A minibinder for a bacterial gamma-butyrobetaine hydroxylase-like domain

The surface we are looking at is a stretch of beta strands, together with the neighbouring loops and the end of a helix. It combines exposed hydrophobic side chains with many acidic ones, and it belongs to a bacterial gamma-butyrobetaine hydroxylase-like N-terminal domain-containing protein. Every structure and binding outcome here is computed, and none has been measured.

The target sequence is: MTMSNNLFIKEFETMNDFILVSFSDETESIIPLEILRKKCPCADCSGEVDALGNLYKGPTKKLNDSSFQINGIQPVGYYGLRPFWKDGHSTGIFTIELLKELSE

Our first parent sequence is a helical minibinder of 89 residues: QSANNRRLMRRLRRVAKNHNFMKLVRKGLLLRLVAQFESVRIVRLFKRLLRRQKKKERGKDRRVIKRNLRKADKLLKKAKKLEKKRKNQ

This is the structural model for those sequences.
């Protein structure tokens, strides 16, 4: 029986240019917002795989200062966070696994 | 400002008990976050937590902690100057 089946986000908050996330396994992630944005997993930022296994990735986005500033963060179920960036970008959902990876 | 300082201090105490504390120290993320608050109290807490961890560490990780302590000393001097300036206004 793995503990990953009961893993969830307990709380999150931004402090200055960081996001801090606490998980049910009593660990924490501390991630610079710059890194969070640069590693956004959405189709526009990282591409997506279609039903045939092909990776499609759109044009490289130009980021500006507002791209690294947060308007808000929406929890997605028990497994993820969806940031709303000041440049209007809001399509990425950061899973627990990714949030932990970005802090490591 | 003071509410944010209290929140960070609570988080630092929690993070210091964590299995992944040394990873956050190695990456410099905690030092970078602490630096942004420009607070004598926060820097003193961070130094105390680093000294406690140093007692548990050998080799490379002990050297990483020593480097973080030297950088924290610089942050402490800066924070003391800023707090003195505010007090004199």
């Amino acid at each position: 029986m793995t503990m990953s089946n009961n893993l969830f986000i307990k709380e999150f908050e931004t402090m200055n240019d960081f996001i801090l996330v606490s998980f049910s396994d009593e660990t924490e992630s501390i991630i610079p917002l710059e890194i969070l944005r640069k590693k956004c997993p959405c189709a526009d930022c990282s591409g997506e795989v279609d039903a045939l296994g092909n990776l499609y990735k759109g044009p490289t986005k130009k980021l500006n200062d507002s791209s690294f500033q947060i308007n808000g963060i929406q929890p997605v179920g028990y497994y993820g966070l969806r940031p709303f960036w000041k440049d209007g970008h809001s399509t990425g959902i950061f899973t627990i696994e990714l949030l932990k990876e970005l802090s490591e | 400002q003071s509410a944010n300082n209290r929140r960070l201090m609570r988080r630092l105490r929690r993070v210091a008990k964590n299995h992944n504390f040394m990873k956050l120290v190695r990456k410099g993320l905690l030092l970078r976050l602490v630096a942004q608050f420009e607070s004598v109290r926060i820097v003193r807490l961070f130094k105390r937590l680093l000294r406690r961890q140093k007692k548990k560490e050998r080799g490379k990780d002990r050297r990483v902690i020593k480097r973080n302590l030297r950088k924290a000393d610089k942050l402490l001097k800066k924070a003391k100057k800023l707090e003195k300036k505010r007090k004199n206004q």

The binder's first helix sets Arg7, Arg11 and Arg14 against the target's Glu11, Glu13 and Glu28. A loop and the second helix follow a strand and reach the target's terminal Glu104. The third helix covers a hydrophobic patch formed by the target's Met15, Phe18, Leu20, Ile30 and Pro32.

We begin with R7Y, and predicted affinity falls. In the parent sequence, Arg7 forms a salt bridge with the target's Glu13 and rests against its Met15. Tyrosine has no positive charge to offer, which may be the trouble, but the mutant cannot be placed reliably on the target.

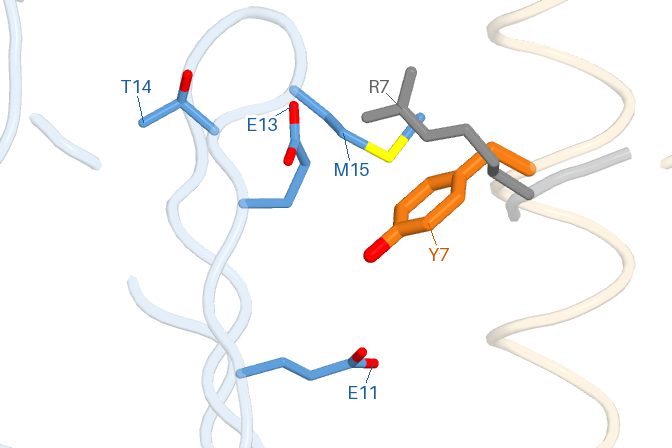
R7Y is shown with the old side chain in gray, the new one in orange, and target residues including Glu13 and Met15 in blue. Here and below, any dashes link polar atoms that lie close in one sampled model; some don't hold up in repeat predictions, and the text doesn't count them.

Next come L29I and Q36F in the third helix, and their predicted effect is negative. Leu29 ordinarily lies against the target's Pro32, while Gln36 hydrogen-bonds to its Asn16 and Asp17. A phenylalanine side chain cannot make those bonds, though with paired replacements and an uncertain binding geometry, we cannot assign the blame.

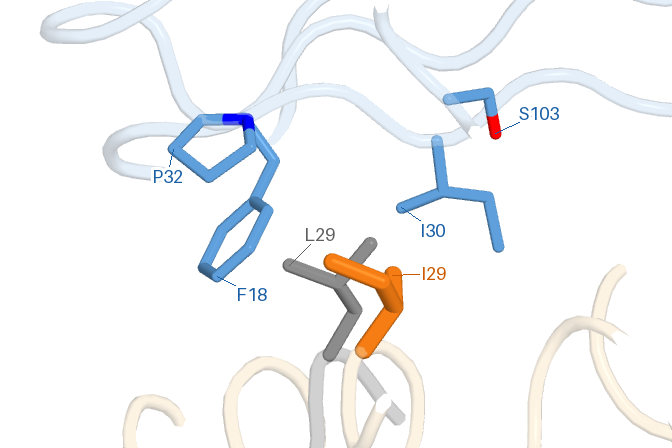
L29I is shown with the target's Phe18, Ile30 and Pro32.

With R7K and V15A in the first helix, predicted affinity holds about level. Lysine keeps the salt bridge to the target's Glu13, suggesting that either positive side chain can serve. Alanine gives up most of valine's contact with target Glu28, while the binder's Arg10 picks up a salt bridge to target Glu11. We keep the parent sequence.

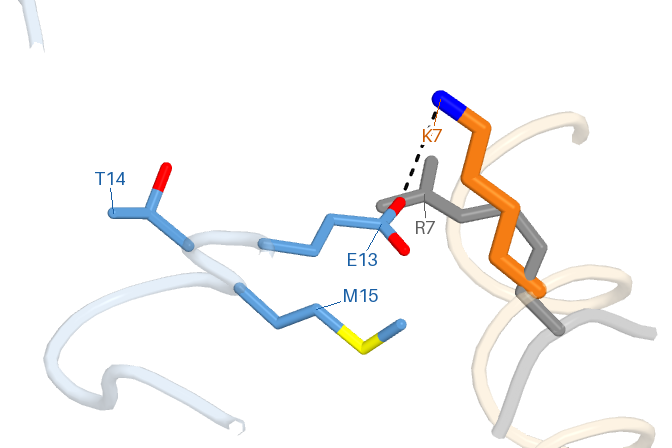
R7K appears beside the target's Glu13, Thr14 and Met15.

The mutant carrying L24T and L33W has a negative predicted effect. Position 24, in the second helix, only grazes the target with either side chain. At position 33, leucine contacts the target's Phe18 and Leu20, and tryptophan extends this to Met15 and Ile30. However, the binder's Arg11 and Asn20 lose hydrogen bonds, so the large ring may be accommodated at a cost elsewhere.

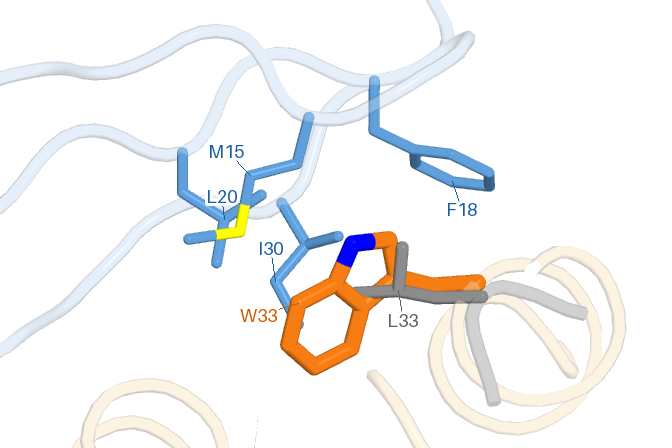
L33W is drawn among the target's Met15, Phe18, Leu20 and Ile30.

Combining K23E with Q36H leaves predicted affinity about the same. Lys23's salt bridge to the target's Glu104 gives way to neighbouring negative charges. Histidine stays against target Phe18 but drops glutamine's hydrogen bonds. A new backbone hydrogen bond between binder His19 and target Glu26 may offset these losses. Neither replacement is kept.

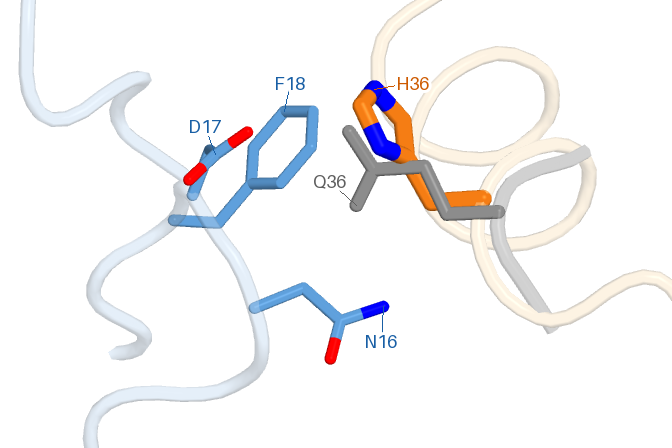
Q36H is shown with the target's Asn16, Asp17 and Phe18.

Now take L29F with F37I: predicted affinity falls sharply. In the parent sequence, these third-helix residues touch the target's Pro32 and Met15, respectively. Both remain hydrophobic, so shape is a plausible cause, but there is no dependable model of the complex in which to check.

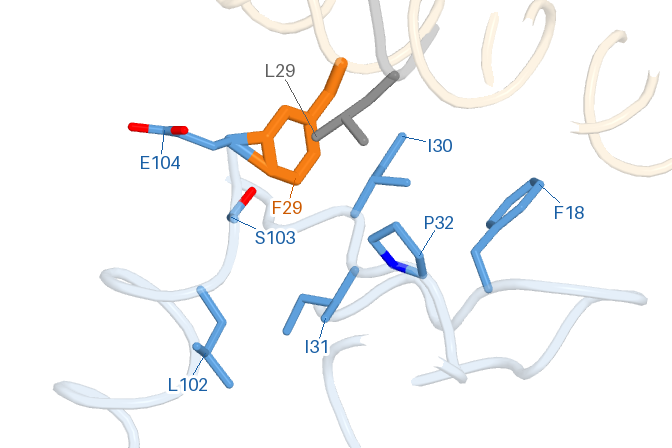
L29F appears with target residues including Phe18, Ile30, Pro32 and Leu102.

For L33F alone, the predicted effect is neutral. The ring keeps leucine's contacts with the target's Phe18 and Leu20 and adds Met15 and Ile30, while the binder's Lys27 and Gln36 lose hydrogen bonds. Covering more of the patch apparently brings no net benefit, and leucine stays.

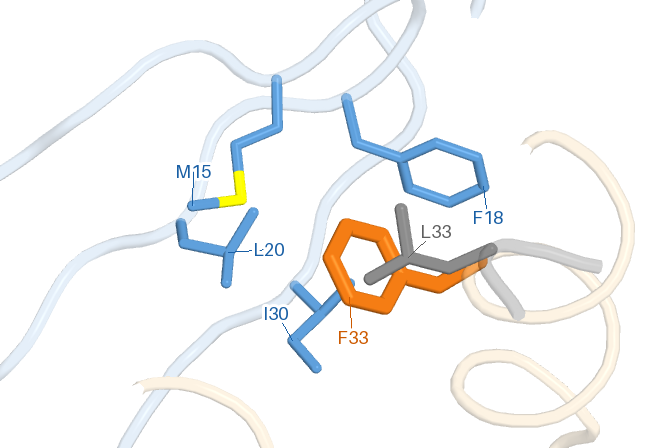
L33F is shown against the target's Met15, Phe18, Leu20 and Ile30.

Pairing L8Y with R11G gives a strongly negative predicted effect. Leu8 normally rests on the target's Met15. Arg11 forms salt bridges with the target's Glu11, Glu13 and Glu28, hydrogen-bonds to its Ser22 and lies across its Leu20. Glycine can do none of that and also tends to destabilize helices. It is a natural suspect, although tyrosine may contribute and the mutant's placement is unresolved.

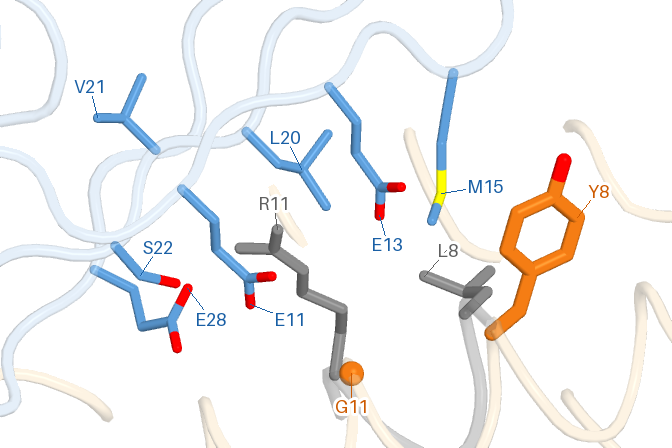
R11G and L8Y are laid onto the parent's pose, near the target's Glu11, Glu13, Met15 and Glu28.

With V15I and L24N, predicted affinity rises sharply. Isoleucine, like valine, lies against the target's Glu28. Where Leu24 scarcely reaches the target, asparagine hydrogen-bonds to the backbone of Glu28 and contacts Ile30. The binder's His19 also gains a backbone hydrogen bond to target Glu26. A short amide plausibly suits this exposed strand backbone, though the gain belongs to the pair. This mutant becomes the parent sequence.

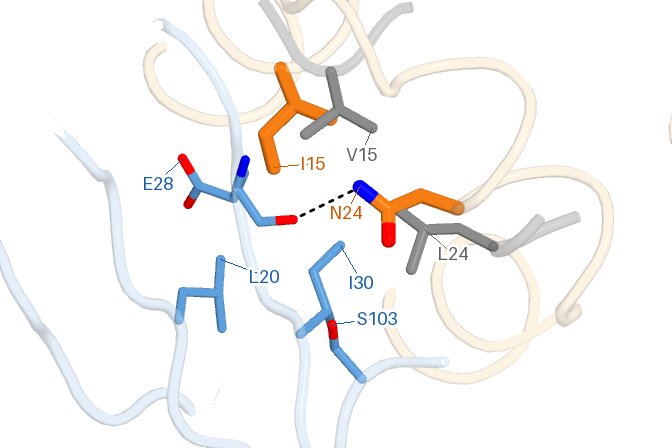
L24N and V15I are drawn with the target's Leu20, Glu28, Ile30 and Ser103.

Against that parent, R7L with F37N has a strongly negative predicted effect. Leucine touches the target's Glu13 and Met15 but cannot replace arginine's salt bridge. Position 37 makes only glancing contact before and after. The lost charge fits what we saw with tyrosine and lysine at position 7, although asparagine could also unsettle the third helix.

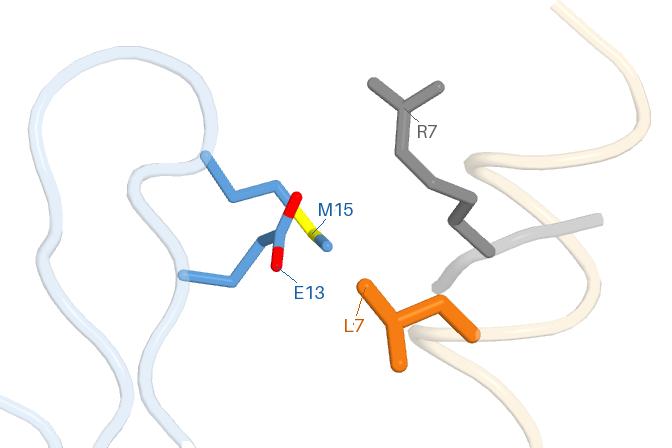
R7L is shown beside the target's Glu13 and Met15.

I15M and N18L together leave predicted affinity essentially unchanged. The binder's new methionine reaches target Ile30 as well as Glu28. In the loop, leucine keeps asparagine's contacts with the target's Glu26 and Thr27 and adds Glu28. The binder's His19 loses its backbone hydrogen bond, perhaps cancelling the extra packing, and the parent sequence stands.

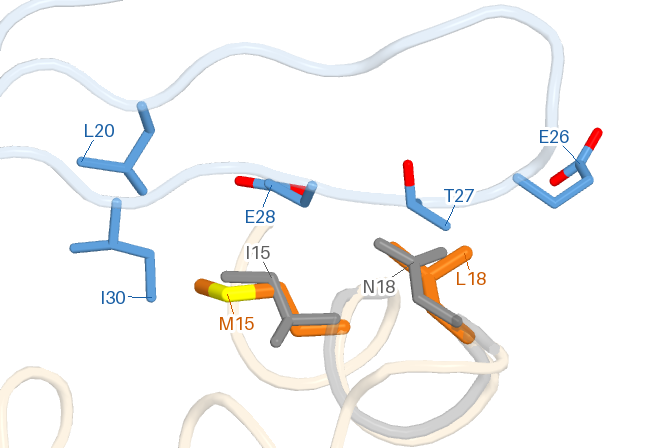
N18L and I15M appear with the target's Glu26, Thr27, Glu28 and Ile30.

For the loop replacements N18S and N20S, the predicted effect is again neutral. Ser18 only brushes the target, where asparagine lay against Glu26 and Thr27. Ser20 preserves both the contact with target Thr27 and the hydrogen bond to the Glu28 backbone, so a hydroxyl seems able to stand in for the amide. We do not carry this pair forward.

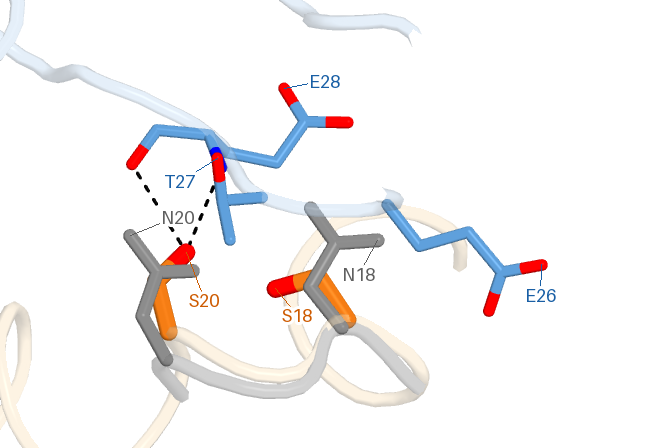
N20S and N18S are shown along the target's Glu26, Thr27 and Glu28.

When L8Y is combined with Q36Y, predicted affinity falls steeply. Tyr8 keeps leucine's contact with the target's Met15 and adds a hydrogen bond to its Glu13. Tyr36 lies against target Met15 and Asn16, without glutamine's hydrogen bonds to Asn16 and Asp17. The whole binder shifts, and its Arg11 loses the salt bridge to target Glu11, suggesting that these rings together fit poorly in the original arrangement.

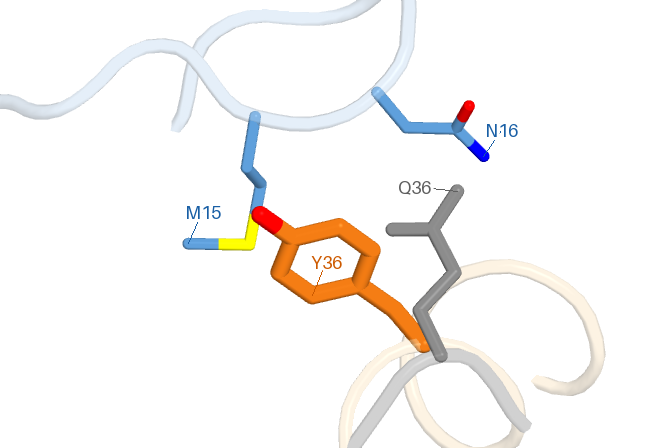
Q36Y is shown near the target's Met15 and Asn16, with the old binder laid onto the new pose.

The single replacement I15F has a strongly negative predicted effect. Isoleucine contacts the target's Glu28, and phenylalanine reaches Leu20 and Ile30 too. Meanwhile the binder's loop loses both Asn18's packing and His19's backbone hydrogen bond with target Glu26. That bond also disappears in the tolerated methionine mutant, so its loss is unlikely to be the whole explanation. The rigid ring may simply be too bulky here.

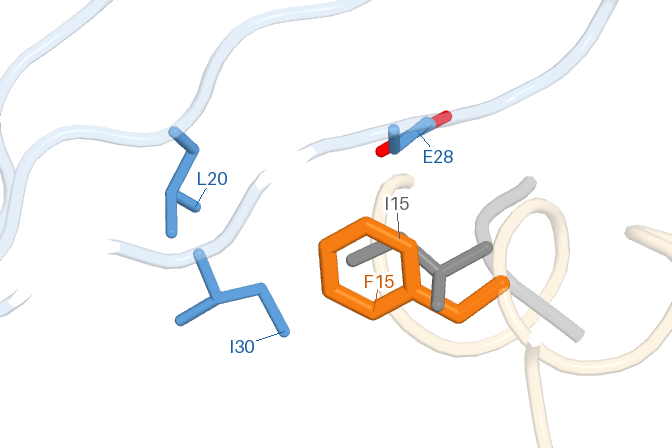
I15F is drawn with the target's Leu20, Glu28 and Ile30.

With K27Q and L33F, predicted affinity falls a long way. In the parent sequence, Lys27 hydrogen-bonds to the backbone of the target's Ser103 and Glu104, and Leu33 sits on its Phe18 and Leu20. No trustworthy arrangement emerges for the mutant. The earlier neutral result for L33F casts suspicion on losing the lysine, but that result comes from a different parent.

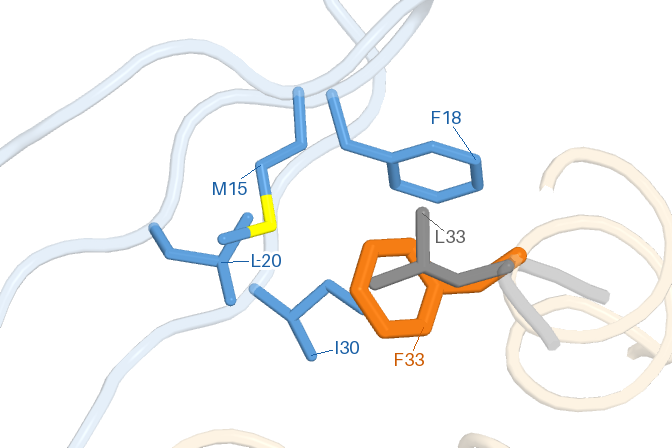
L33F appears among the target's Met15, Phe18, Leu20 and Ile30.

For L29V with I42V, the predicted effect is positive. Val29 keeps leucine's contacts with the target's Phe18 and Ile30 while letting go of Pro32. Position 42, in the fourth helix, has no consistent contact with the target in either form. The contacts do not explain the improvement. Both replacements enter the parent sequence.

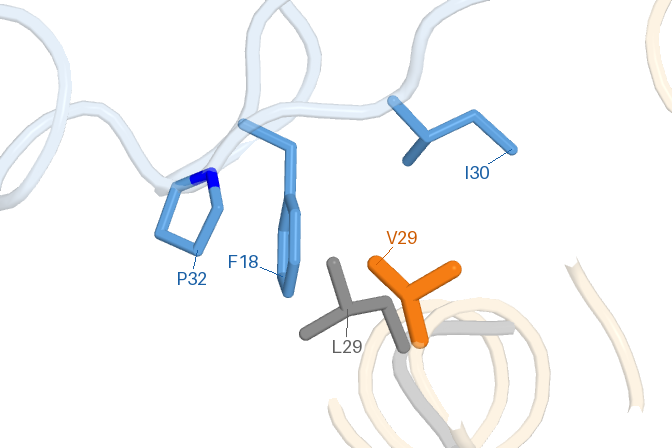
L29V is shown beside the target's Phe18, Ile30 and Pro32.

Introduce R14L and N24A, and predicted affinity falls sharply. Leucine removes Arg14's salt bridge to the target's Glu11. Alanine loses Asn24's hydrogen bond to the target's Glu28 backbone and most of its contact with Ile30, and the binder's His19 comes away from target Glu26. Either replacement could account for much of the drop.

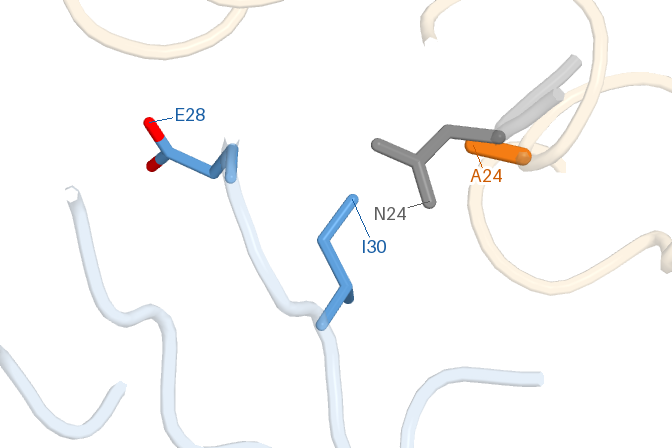
N24A is drawn with the target's Glu28 and Ile30.

With N18S on its own, predicted affinity rises. Serine rests against the target's Glu28, whereas asparagine touches Glu26 and Thr27, and the binder's Arg14 now contacts Glu28 as well. The smaller residue may let this region settle more comfortably. Its earlier neutral showing involved N20S and a different parent, either of which could mask a benefit. Ser18 joins the parent sequence.

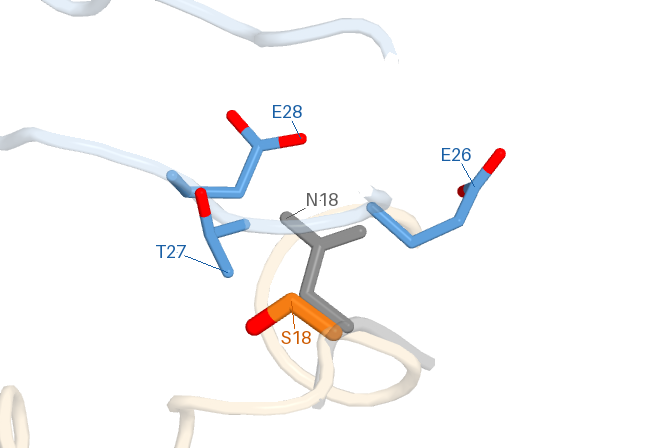
N18S appears beside the target's Glu26, Thr27 and Glu28.

The combination of N24R and L33F has a strongly negative predicted effect. It replaces the asparagine bonded to the target's Glu28 backbone and the leucine lying on its Phe18 and Leu20. Arginine may be too long for asparagine's role, but the modelled complex is too uncertain to show this, and phenylalanine may share responsibility.

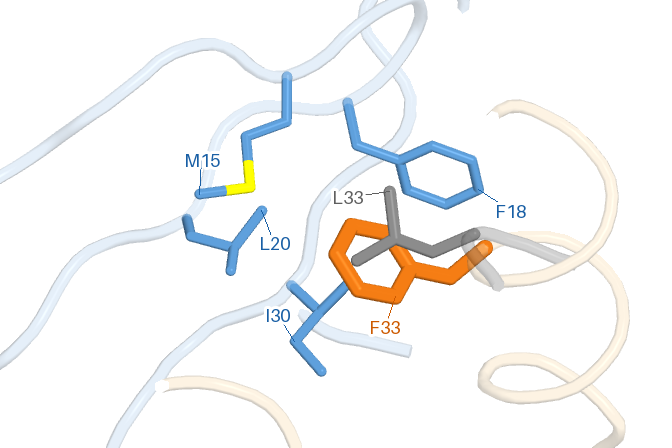
L33F is shown with the target's Met15, Phe18, Leu20 and Ile30.

The best design overall therefore carries V15I, N18S, L24N, L29V and I42V. Its predicted affinity is far above that of the starting sequence, and its interface is modelled with confidence.

Its sequence is: QSANNRRLMRRLRRIAKSHNFMKNVRKGVLLRLVAQFESVRVVRLFKRLLRRQKKKERGKDRRVIKRNLRKADKLLKKAKKLEKKRKNQ

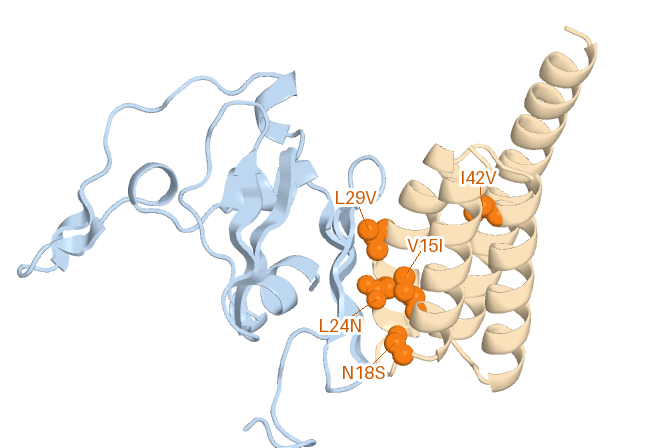
The final complex shows the target in pale blue and the binder in pale orange, with side chains that differ from the start as orange spheres.

So what does this target want from a binder? Opposite its Glu11, Glu13 and Glu28, the predictions favor a positively charged helix face, with arginine or lysine at binder position 7 and arginines at 10, 11 and 14. Along the target strand from Glu26 to Ile30, they favor hydrogen bonds to the backbone, supplied by the binder's Asn24, a small polar residue at 20 and the main chain of His19. Beside these, serine suits binder position 18, and a medium-sized hydrophobic residue such as isoleucine or methionine suits 15.

Over the hydrophobic patch, the favored binder has leucines at 8, 30 and 33, valine at 29 and phenylalanine at 37, with Lys27 and Gln36 making hydrogen bonds at the margins. The predictions argue against removing the first helix's positive charges, replacing Asn24, or putting an aromatic ring at binder position 7 or 15. Rings at 8, 29 and 36, and tryptophan at 33, also look risky, although that evidence comes from paired replacements and histidine at 36 is tolerated. On this surface, the predictions favor matched charges and compact side chains over added bulk.